Engineer: A methionine sits at the very tip of our target, a C1q domain-containing protein from Daphnia, and our 82-residue minibinder rests against it.

The target sequence is: MIGTVDVKSTPTYFYAQMTSSYSTVNTAVPFGSAKVNVGNAFTPSTGIFVAPTQGRYYFAYSGISGSTGALRVDLQLKAGTANWALVGEANSNGGFQTCALHSTLDLLKGDQVRLYLTSGTIYENTQYLYTNYVGWLMEDTDLTV

The starting binder is: SRPMRFRAMLRSIKRILKPLANRYILHIRAEVADKGREGGEDVYDLILEIERGSKVRIFEYRRVPKSRIRATLEAAVRAFLQ

Predicted complex (target, then binder):
Amino acid sequence: MIGTVDVKSTPTYFYAQMTSSYSTVNTAVPFGSAKVNVGNAFTPSTGIFVAPTQGRYYFAYSGISGSTGALRVDLQLKAGTANWALVGEANSNGGFQTCALHSTLDLLKGDQVRLYLTSGTIYENTQYLYTNYVGWLMEDTDLTV
Amino acid sequence: SRPMRFRAMLRSIKRILKPLANRYILHIRAEVADKGREGGEDVYDLILEIERGSKVRIFEYRRVPKSRIRATLEAAVRAFLQ
């Protein structure tokens, strides 16, 4: 019996910031651009990350609420053809307050991840840079042969 | 069964090689041949092509026992990186 194992590095990571406040509730949070987007798995204009391989991924978000208080930013997962599902939420209940979330996710190839604004305003401008969104592949777990 | 053990070995080799390829930005192609059993242990022939940018090296190992597979793969990567 003869078989082949073929592996290639799959570096996958992104870092995005916002340049202005975002207040469109019940939408995916878009970014104008990404400071880093190795592997091109993140699409800044839609705010959607698509897992290029089965693996364990890390995502983190931090930002600050607007003056009117309450900010809710969800991390959501679309597994295959399923609907978007809540993974976790960054929440603040007052004006100009920091909120954050962090998550480790086991994803299949093609699974999608996004930030989703359910209420409030993400407060931002180019001088503050409060809004930071990162994700990366920690471990490629695809063992198909 | 022998075919099932061979497939499990291929998966094991992939599990060992993937983190190394990611750590050192490598492309590793391993051809694995099942050479039966010796001393109650499965043995394999390995041909490893390791590539990083323009550098390519080929390593050949014969009759590697199952218990030595990890060490052999790691040694090949170490040799490539020197």

How do they fit together?

Analyst: Every structure and binding outcome here is computed, and none is measured. The binder's first strand pairs with the target's N-terminal stretch, M1 to S9, through backbone hydrogen bonds. Its first helix covers that stretch and also reaches the target's C-terminal tail, D140 to V145. Each mutant is made from the working design, meaning the best so far, and a mutation is carried forward only if it improves on that design.

Engineer: Binder R29, on the strand, only grazes target V5 and D6. With R29Q, is the binder predicted to hold on more firmly?

Analyst: No, about as firmly as before. The glutamine lies against target D6 and hydrogen bonds to it. That may simply replace the looser attraction between arginine and aspartate.

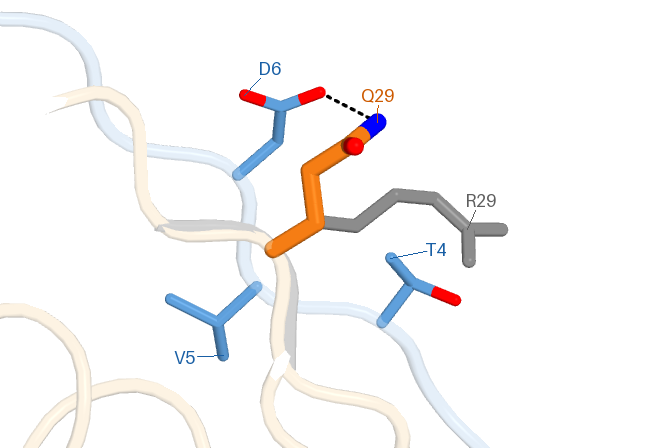
R29Q beside target T4, V5 and D6, with the old side chain gray, the new one orange and the target's residues blue. In every panel, a dashed line is a polar contact in that particular model; some don't hold up in repeat predictions, and the text doesn't count them.

Engineer: Further along the strand, binder A33 brushes target M1 and I2. Is A33R enhancing, neutral or detrimental?

Analyst: Neutral for predicted affinity. The arginine reaches target I2, while binder K18 gains a hydrogen bond to the backbone of target D142 and binder K14 loses its packing there. These small shifts seem to add up to little.

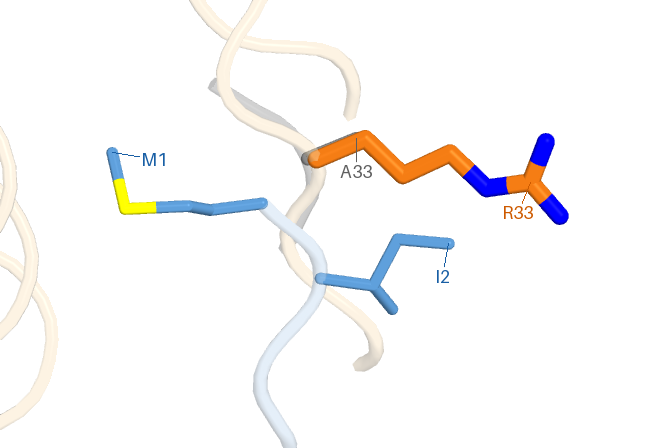
A33R with target M1 and I2.

Engineer: Binder E31, also on the strand, rests against target I2. Does E31Y cost us anything in binding?

Analyst: Yes, the predicted loss is large. The mutant has no reliable pose, so there are no new contacts to read. A rigid ring may fit poorly beside the paired target strand, but that is conjecture.

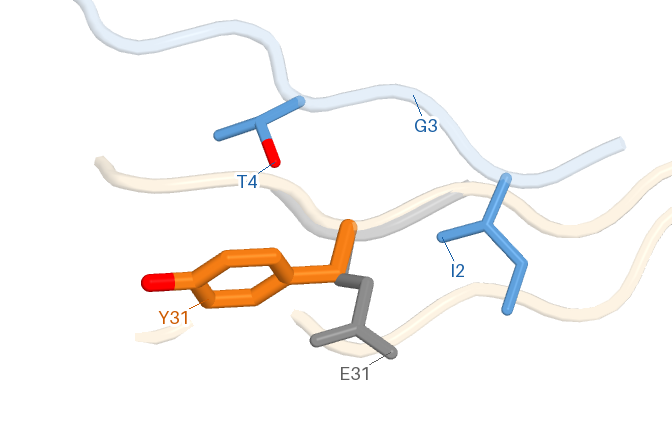
E31Y with target I2, G3 and T4.

Engineer: At the start of the strand, binder H27 hydrogen bonds to target D6 and leans on K8. Would H27F give a firmer hold?

Analyst: No, the modelled hold is about the same. Phenylalanine touches both target residues but cannot form the hydrogen bond, and binder K14 and I28 lose packing against target V7. Binder R29 gains a salt bridge to target D6, which may compensate.

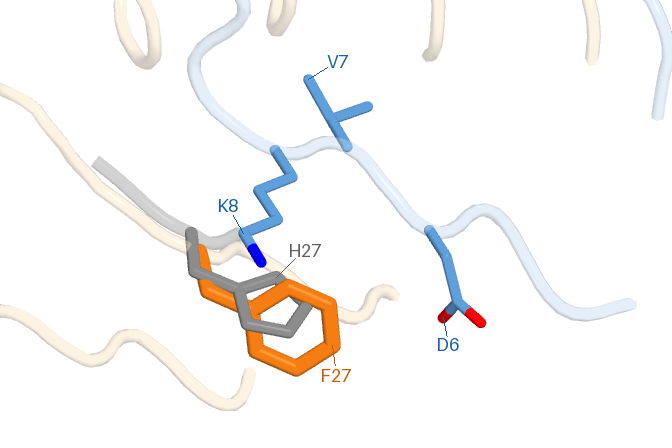
H27F with target D6, V7 and K8.

Engineer: Binder I25, in the loop between helix and strand, hardly reaches target S9. How would you classify I25M?

Analyst: As neutral in the prediction. Methionine only skims target S9 and P11, apparently too lightly to matter. Elsewhere, binder K14 picks up contact with target V145.

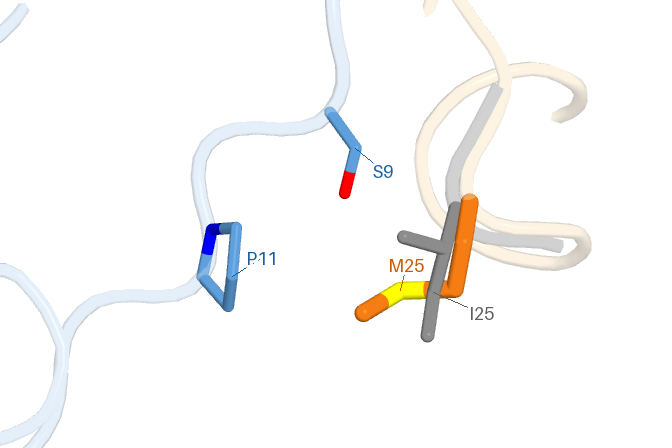
I25M with target S9 and P11.

Engineer: On the helix, binder R11 lies against target L143 and V145. Is there a cost to R11K?

Analyst: No cost; predicted binding holds. Lysine keeps the positive charge and the contact with target V145 but lets go of L143, which suggests that this contact is dispensable.

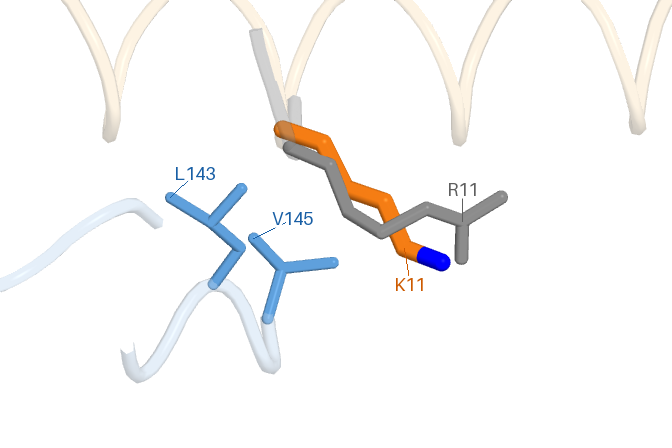
R11K with target L143 and V145.

Engineer: Late in the helix, binder A21 makes only glancing contact with target V7, K8 and S9. Would the binder grip more firmly with A21P?

Analyst: No, it is predicted to grip far less firmly, and no dependable pose emerges. Proline lacks the backbone hydrogen that a helix uses for bonding, so it probably distorts the turn leading toward the pairing strand.

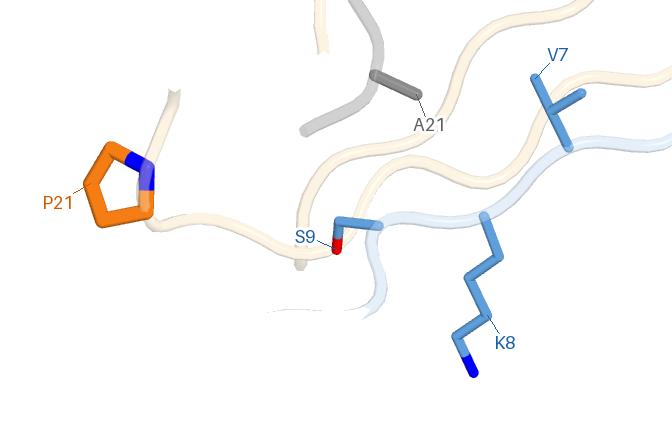
A21P with target V7, K8 and S9.

Engineer: Early in the helix, binder F6 covers target M1, I2 and G3. Does F6Y count as enhancing, neutral or detrimental?

Analyst: Neutral, as computed. Tyrosine retains only target I2, and binder R2 and P3 come away from target M1. Binder V32, however, gains packing and a backbone hydrogen bond with target I2. The target's tip seems able to resettle at little cost.

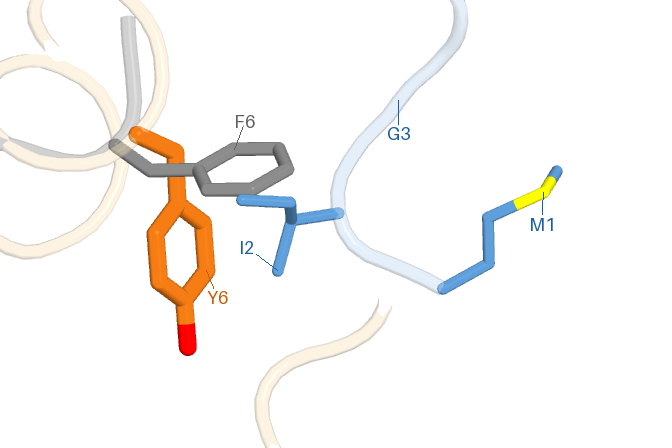
F6Y with target M1, I2 and G3.

Engineer: Binder V32, on the strand, pairs backbone to backbone with target G3. Do we give up any binding with V32W?

Analyst: Yes, a great deal of predicted binding is lost, and the mutant cannot be placed with confidence. Although the bond belongs to the backbone, a side chain as large as tryptophan could keep the strands from closing together here.

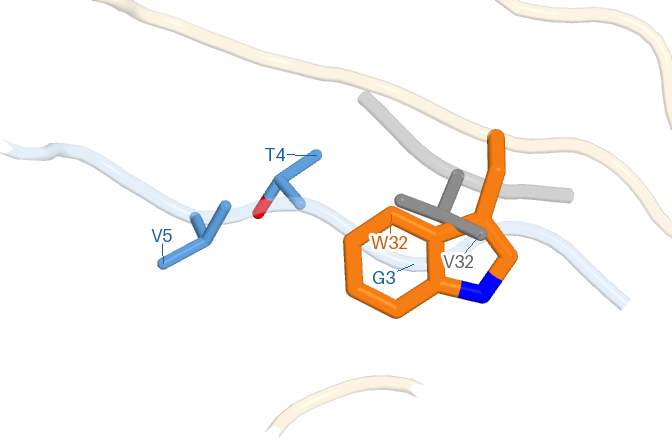
V32W with target G3, T4 and V5.

Engineer: In mid-helix, binder K14 touches target V5, V7, D142 and L143. It also hydrogen bonds to the backbone of target D142 and T144 and forms a salt bridge with D142. Would K14E tighten the hold?

Analyst: No, the predicted hold is weaker. Glutamate keeps only target V5. Binder L10 and R11 lose target V145, and binder K18 stops packing against target D140. A negative charge probably repels the acidic tail, and glutamate cannot donate the hydrogen bonds that lysine does.

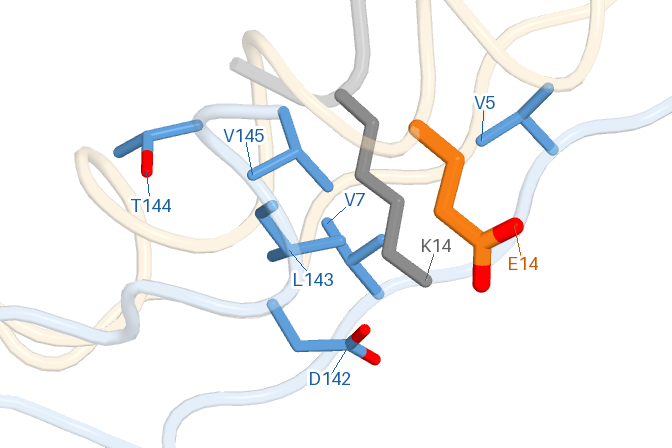
K14E with target V5, V7 and D142 through V145.

Engineer: Binder A30, in mid-strand, shares backbone hydrogen bonding with target V5. How does A30N affect affinity?

Analyst: It is strongly detrimental in the prediction, with no trustworthy pose to inspect. Asparagine is larger and polar, and it may compete for backbone bonds or crowd a spot where alanine fits.

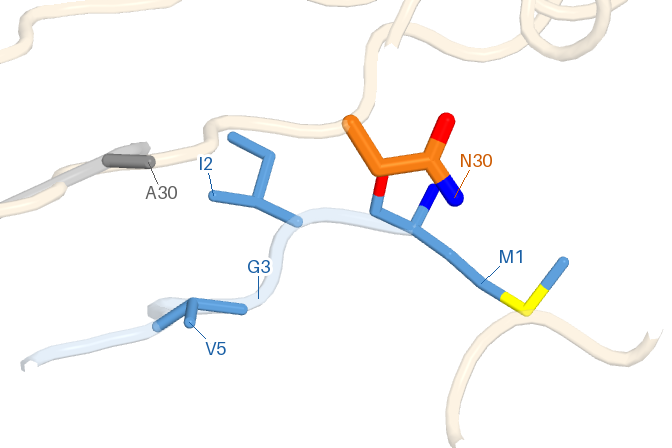
A30N with target M1, I2, G3 and V5.

Engineer: Back to binder A33 and its faint contact with target M1 and I2. Does A33K cost anything?

Analyst: No, computed binding holds. Lysine settles against target I2. Binder K14 loses its packing and salt bridge with target D142, while binder K18 gains a hydrogen bond to that residue's backbone. As with arginine, reaching target I2 from here seems to bring no net benefit.

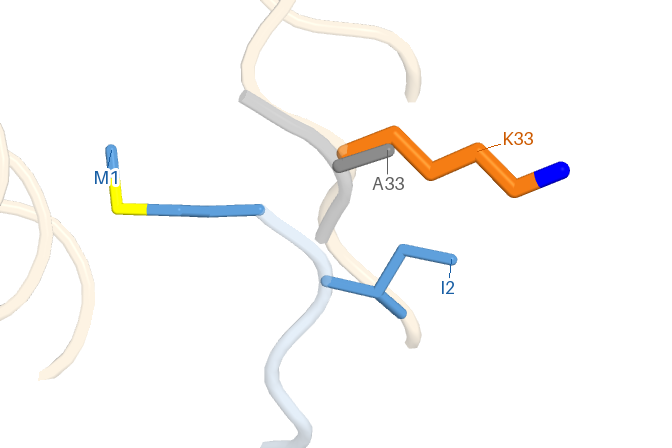
A33K with target M1 and I2.

Engineer: Binder K18, on the helix, contacts target V7 and D140 and forms a salt bridge with the latter. Would the binder hold more firmly with K18L?

Analyst: Yes, more firmly by prediction, and this mutant becomes the working design. Leucine keeps both packing contacts without the salt bridge, and binder K14 now reaches target V145. A nonpolar side chain probably suits target V7 better, and an exposed salt bridge is often worth little because water competes for both charges.

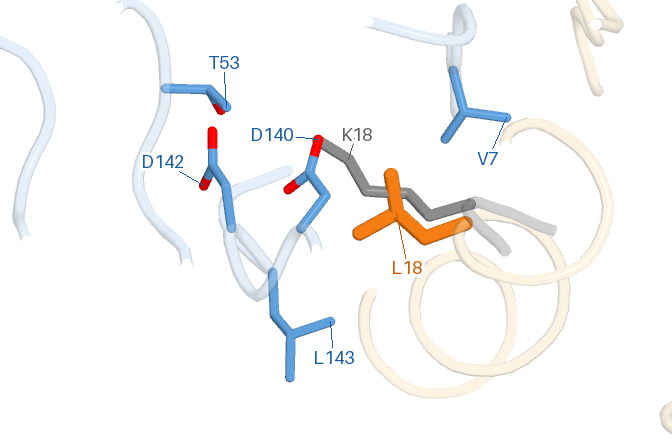
K18L with target V7, D140, D142 and L143.

Engineer: Binder L10, on the helix, sits against target G3, V5 and V145. Is L10M enhancing, neutral or detrimental?

Analyst: Detrimental to predicted affinity, so leucine stays. Methionine keeps those contacts and adds target T4, while binder K14 loses packing against target D142. The contacts do not clearly explain the drop, though methionine's flexibility may make it costlier to hold in place.

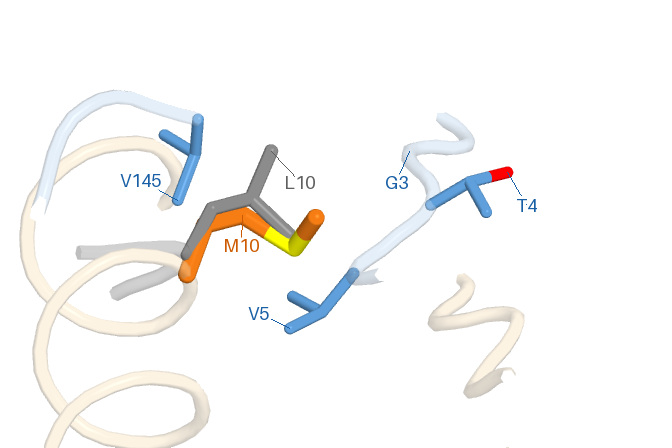
L10M with target G3, T4, V5 and V145.

Engineer: The binder's loop still has I25, just brushing target S9. Does I25L cost us any binding?

Analyst: No, it gains predicted binding and joins K18L in the working design. Leucine nestles against target P11. Isoleucine and methionine are also nonpolar, so the gain probably comes from shape, with leucine's branched end meeting a ring that methionine only skims.

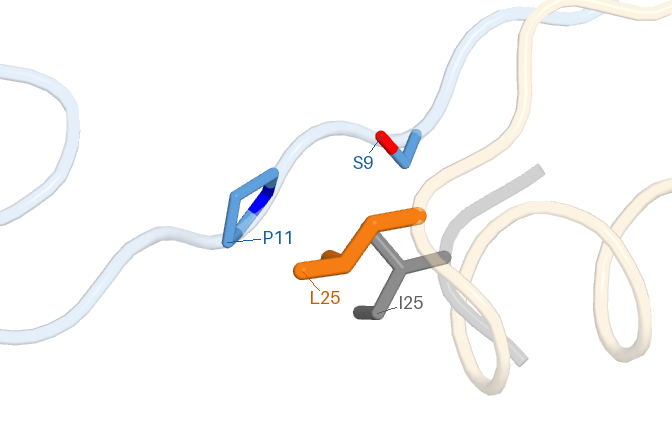
I25L with target S9 and P11.

Engineer: On the strand, binder I28 both pairs with the backbone of target V7 and packs against that residue. Would I28W make the hold firmer?

Analyst: No, it is modelled as about equally firm, so isoleucine stays. Tryptophan keeps the backbone bond but loses the packing, and binder R29 slips off target D6. Binder L17 gains contact with target V7, perhaps making up the difference.

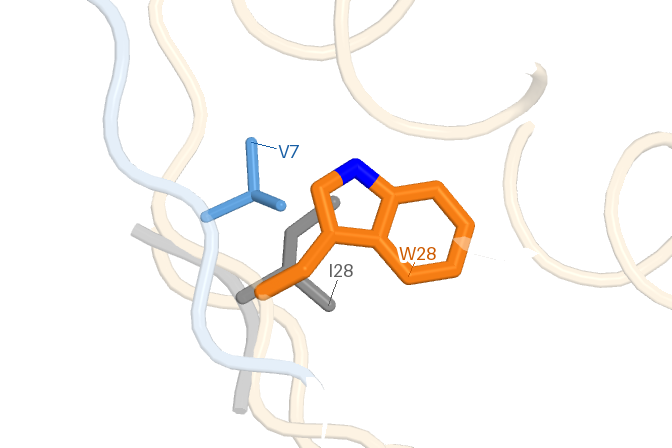
I28W with target V7.

Engineer: At the strand's far end, binder D34 rests on target M1 and bonds to it backbone to backbone. How would you classify D34Y?

Analyst: As enhancing predicted affinity, so it enters the working design. Tyrosine keeps both interactions. Binder L17 gains contact with target V7, and binder P3 loses target M1. The contacts alone do not account for the gain, but an aromatic ring is plausibly a better neighbor for methionine than a carboxylate is.

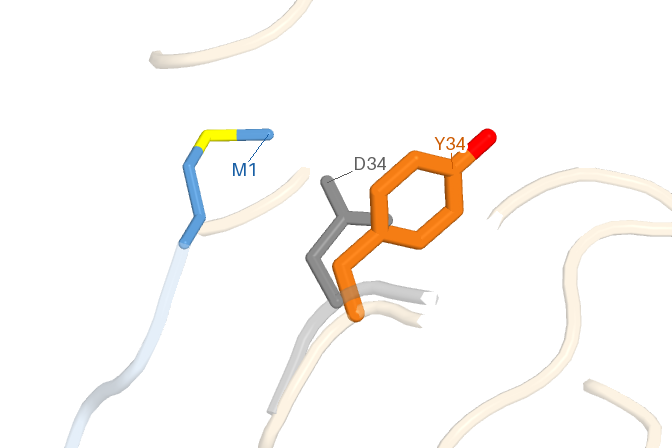
D34Y with target M1.

Engineer: Which design comes out best overall?

Analyst: The one carrying K18L, I25L and D34Y. It is predicted to bind far better than the starting binder, and its interface is modelled with confidence.

Its sequence is: SRPMRFRAMLRSIKRILLPLANRYLLHIRAEVAYKGREGGEDVYDLILEIERGSKVRIFEYRRVPKSRIRATLEAAVRAFLQ

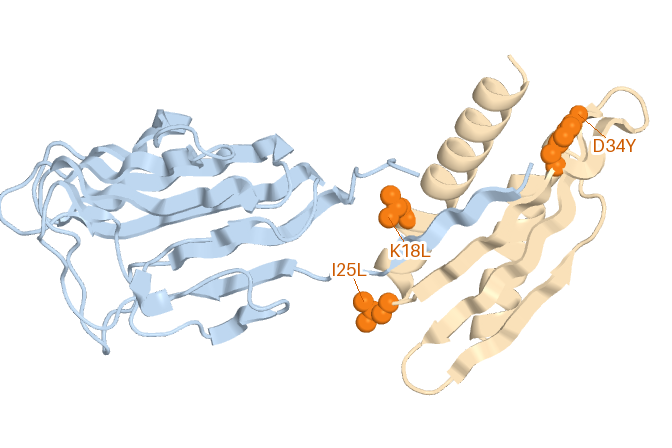
The whole final complex, with the target pale blue, the binder pale orange and the side chains changed by K18L, I25L and D34Y as orange spheres.

Engineer: So what does this target want from a binder?

Analyst: The predictions favor unbroken backbone pairing, with binder positions 26, 28, 30, 32 and 34 meeting target S9, V7, V5, G3 and M1 in turn. In the middle of that run they favor alanine at 30, glutamate at 31 and valine at 32. Asparagine, tyrosine and tryptophan, respectively, are the substitutions to avoid there, although position 28 tolerates tryptophan.

On the binder's helix, they favor leucine over methionine at 10 and a positive hydrogen bond donor, lysine, at 14 to hold the target's acidic tail. They argue against glutamate at 14 and proline at 21. The substitutions tried at binder positions 6, 11, 27, 29 and 33 make little difference.

The predicted gains come from well-fitted, largely nonpolar side chains around that core: leucine at binder 18 against target V7, leucine at binder 25 against target P11, and tyrosine at binder 34 against target M1.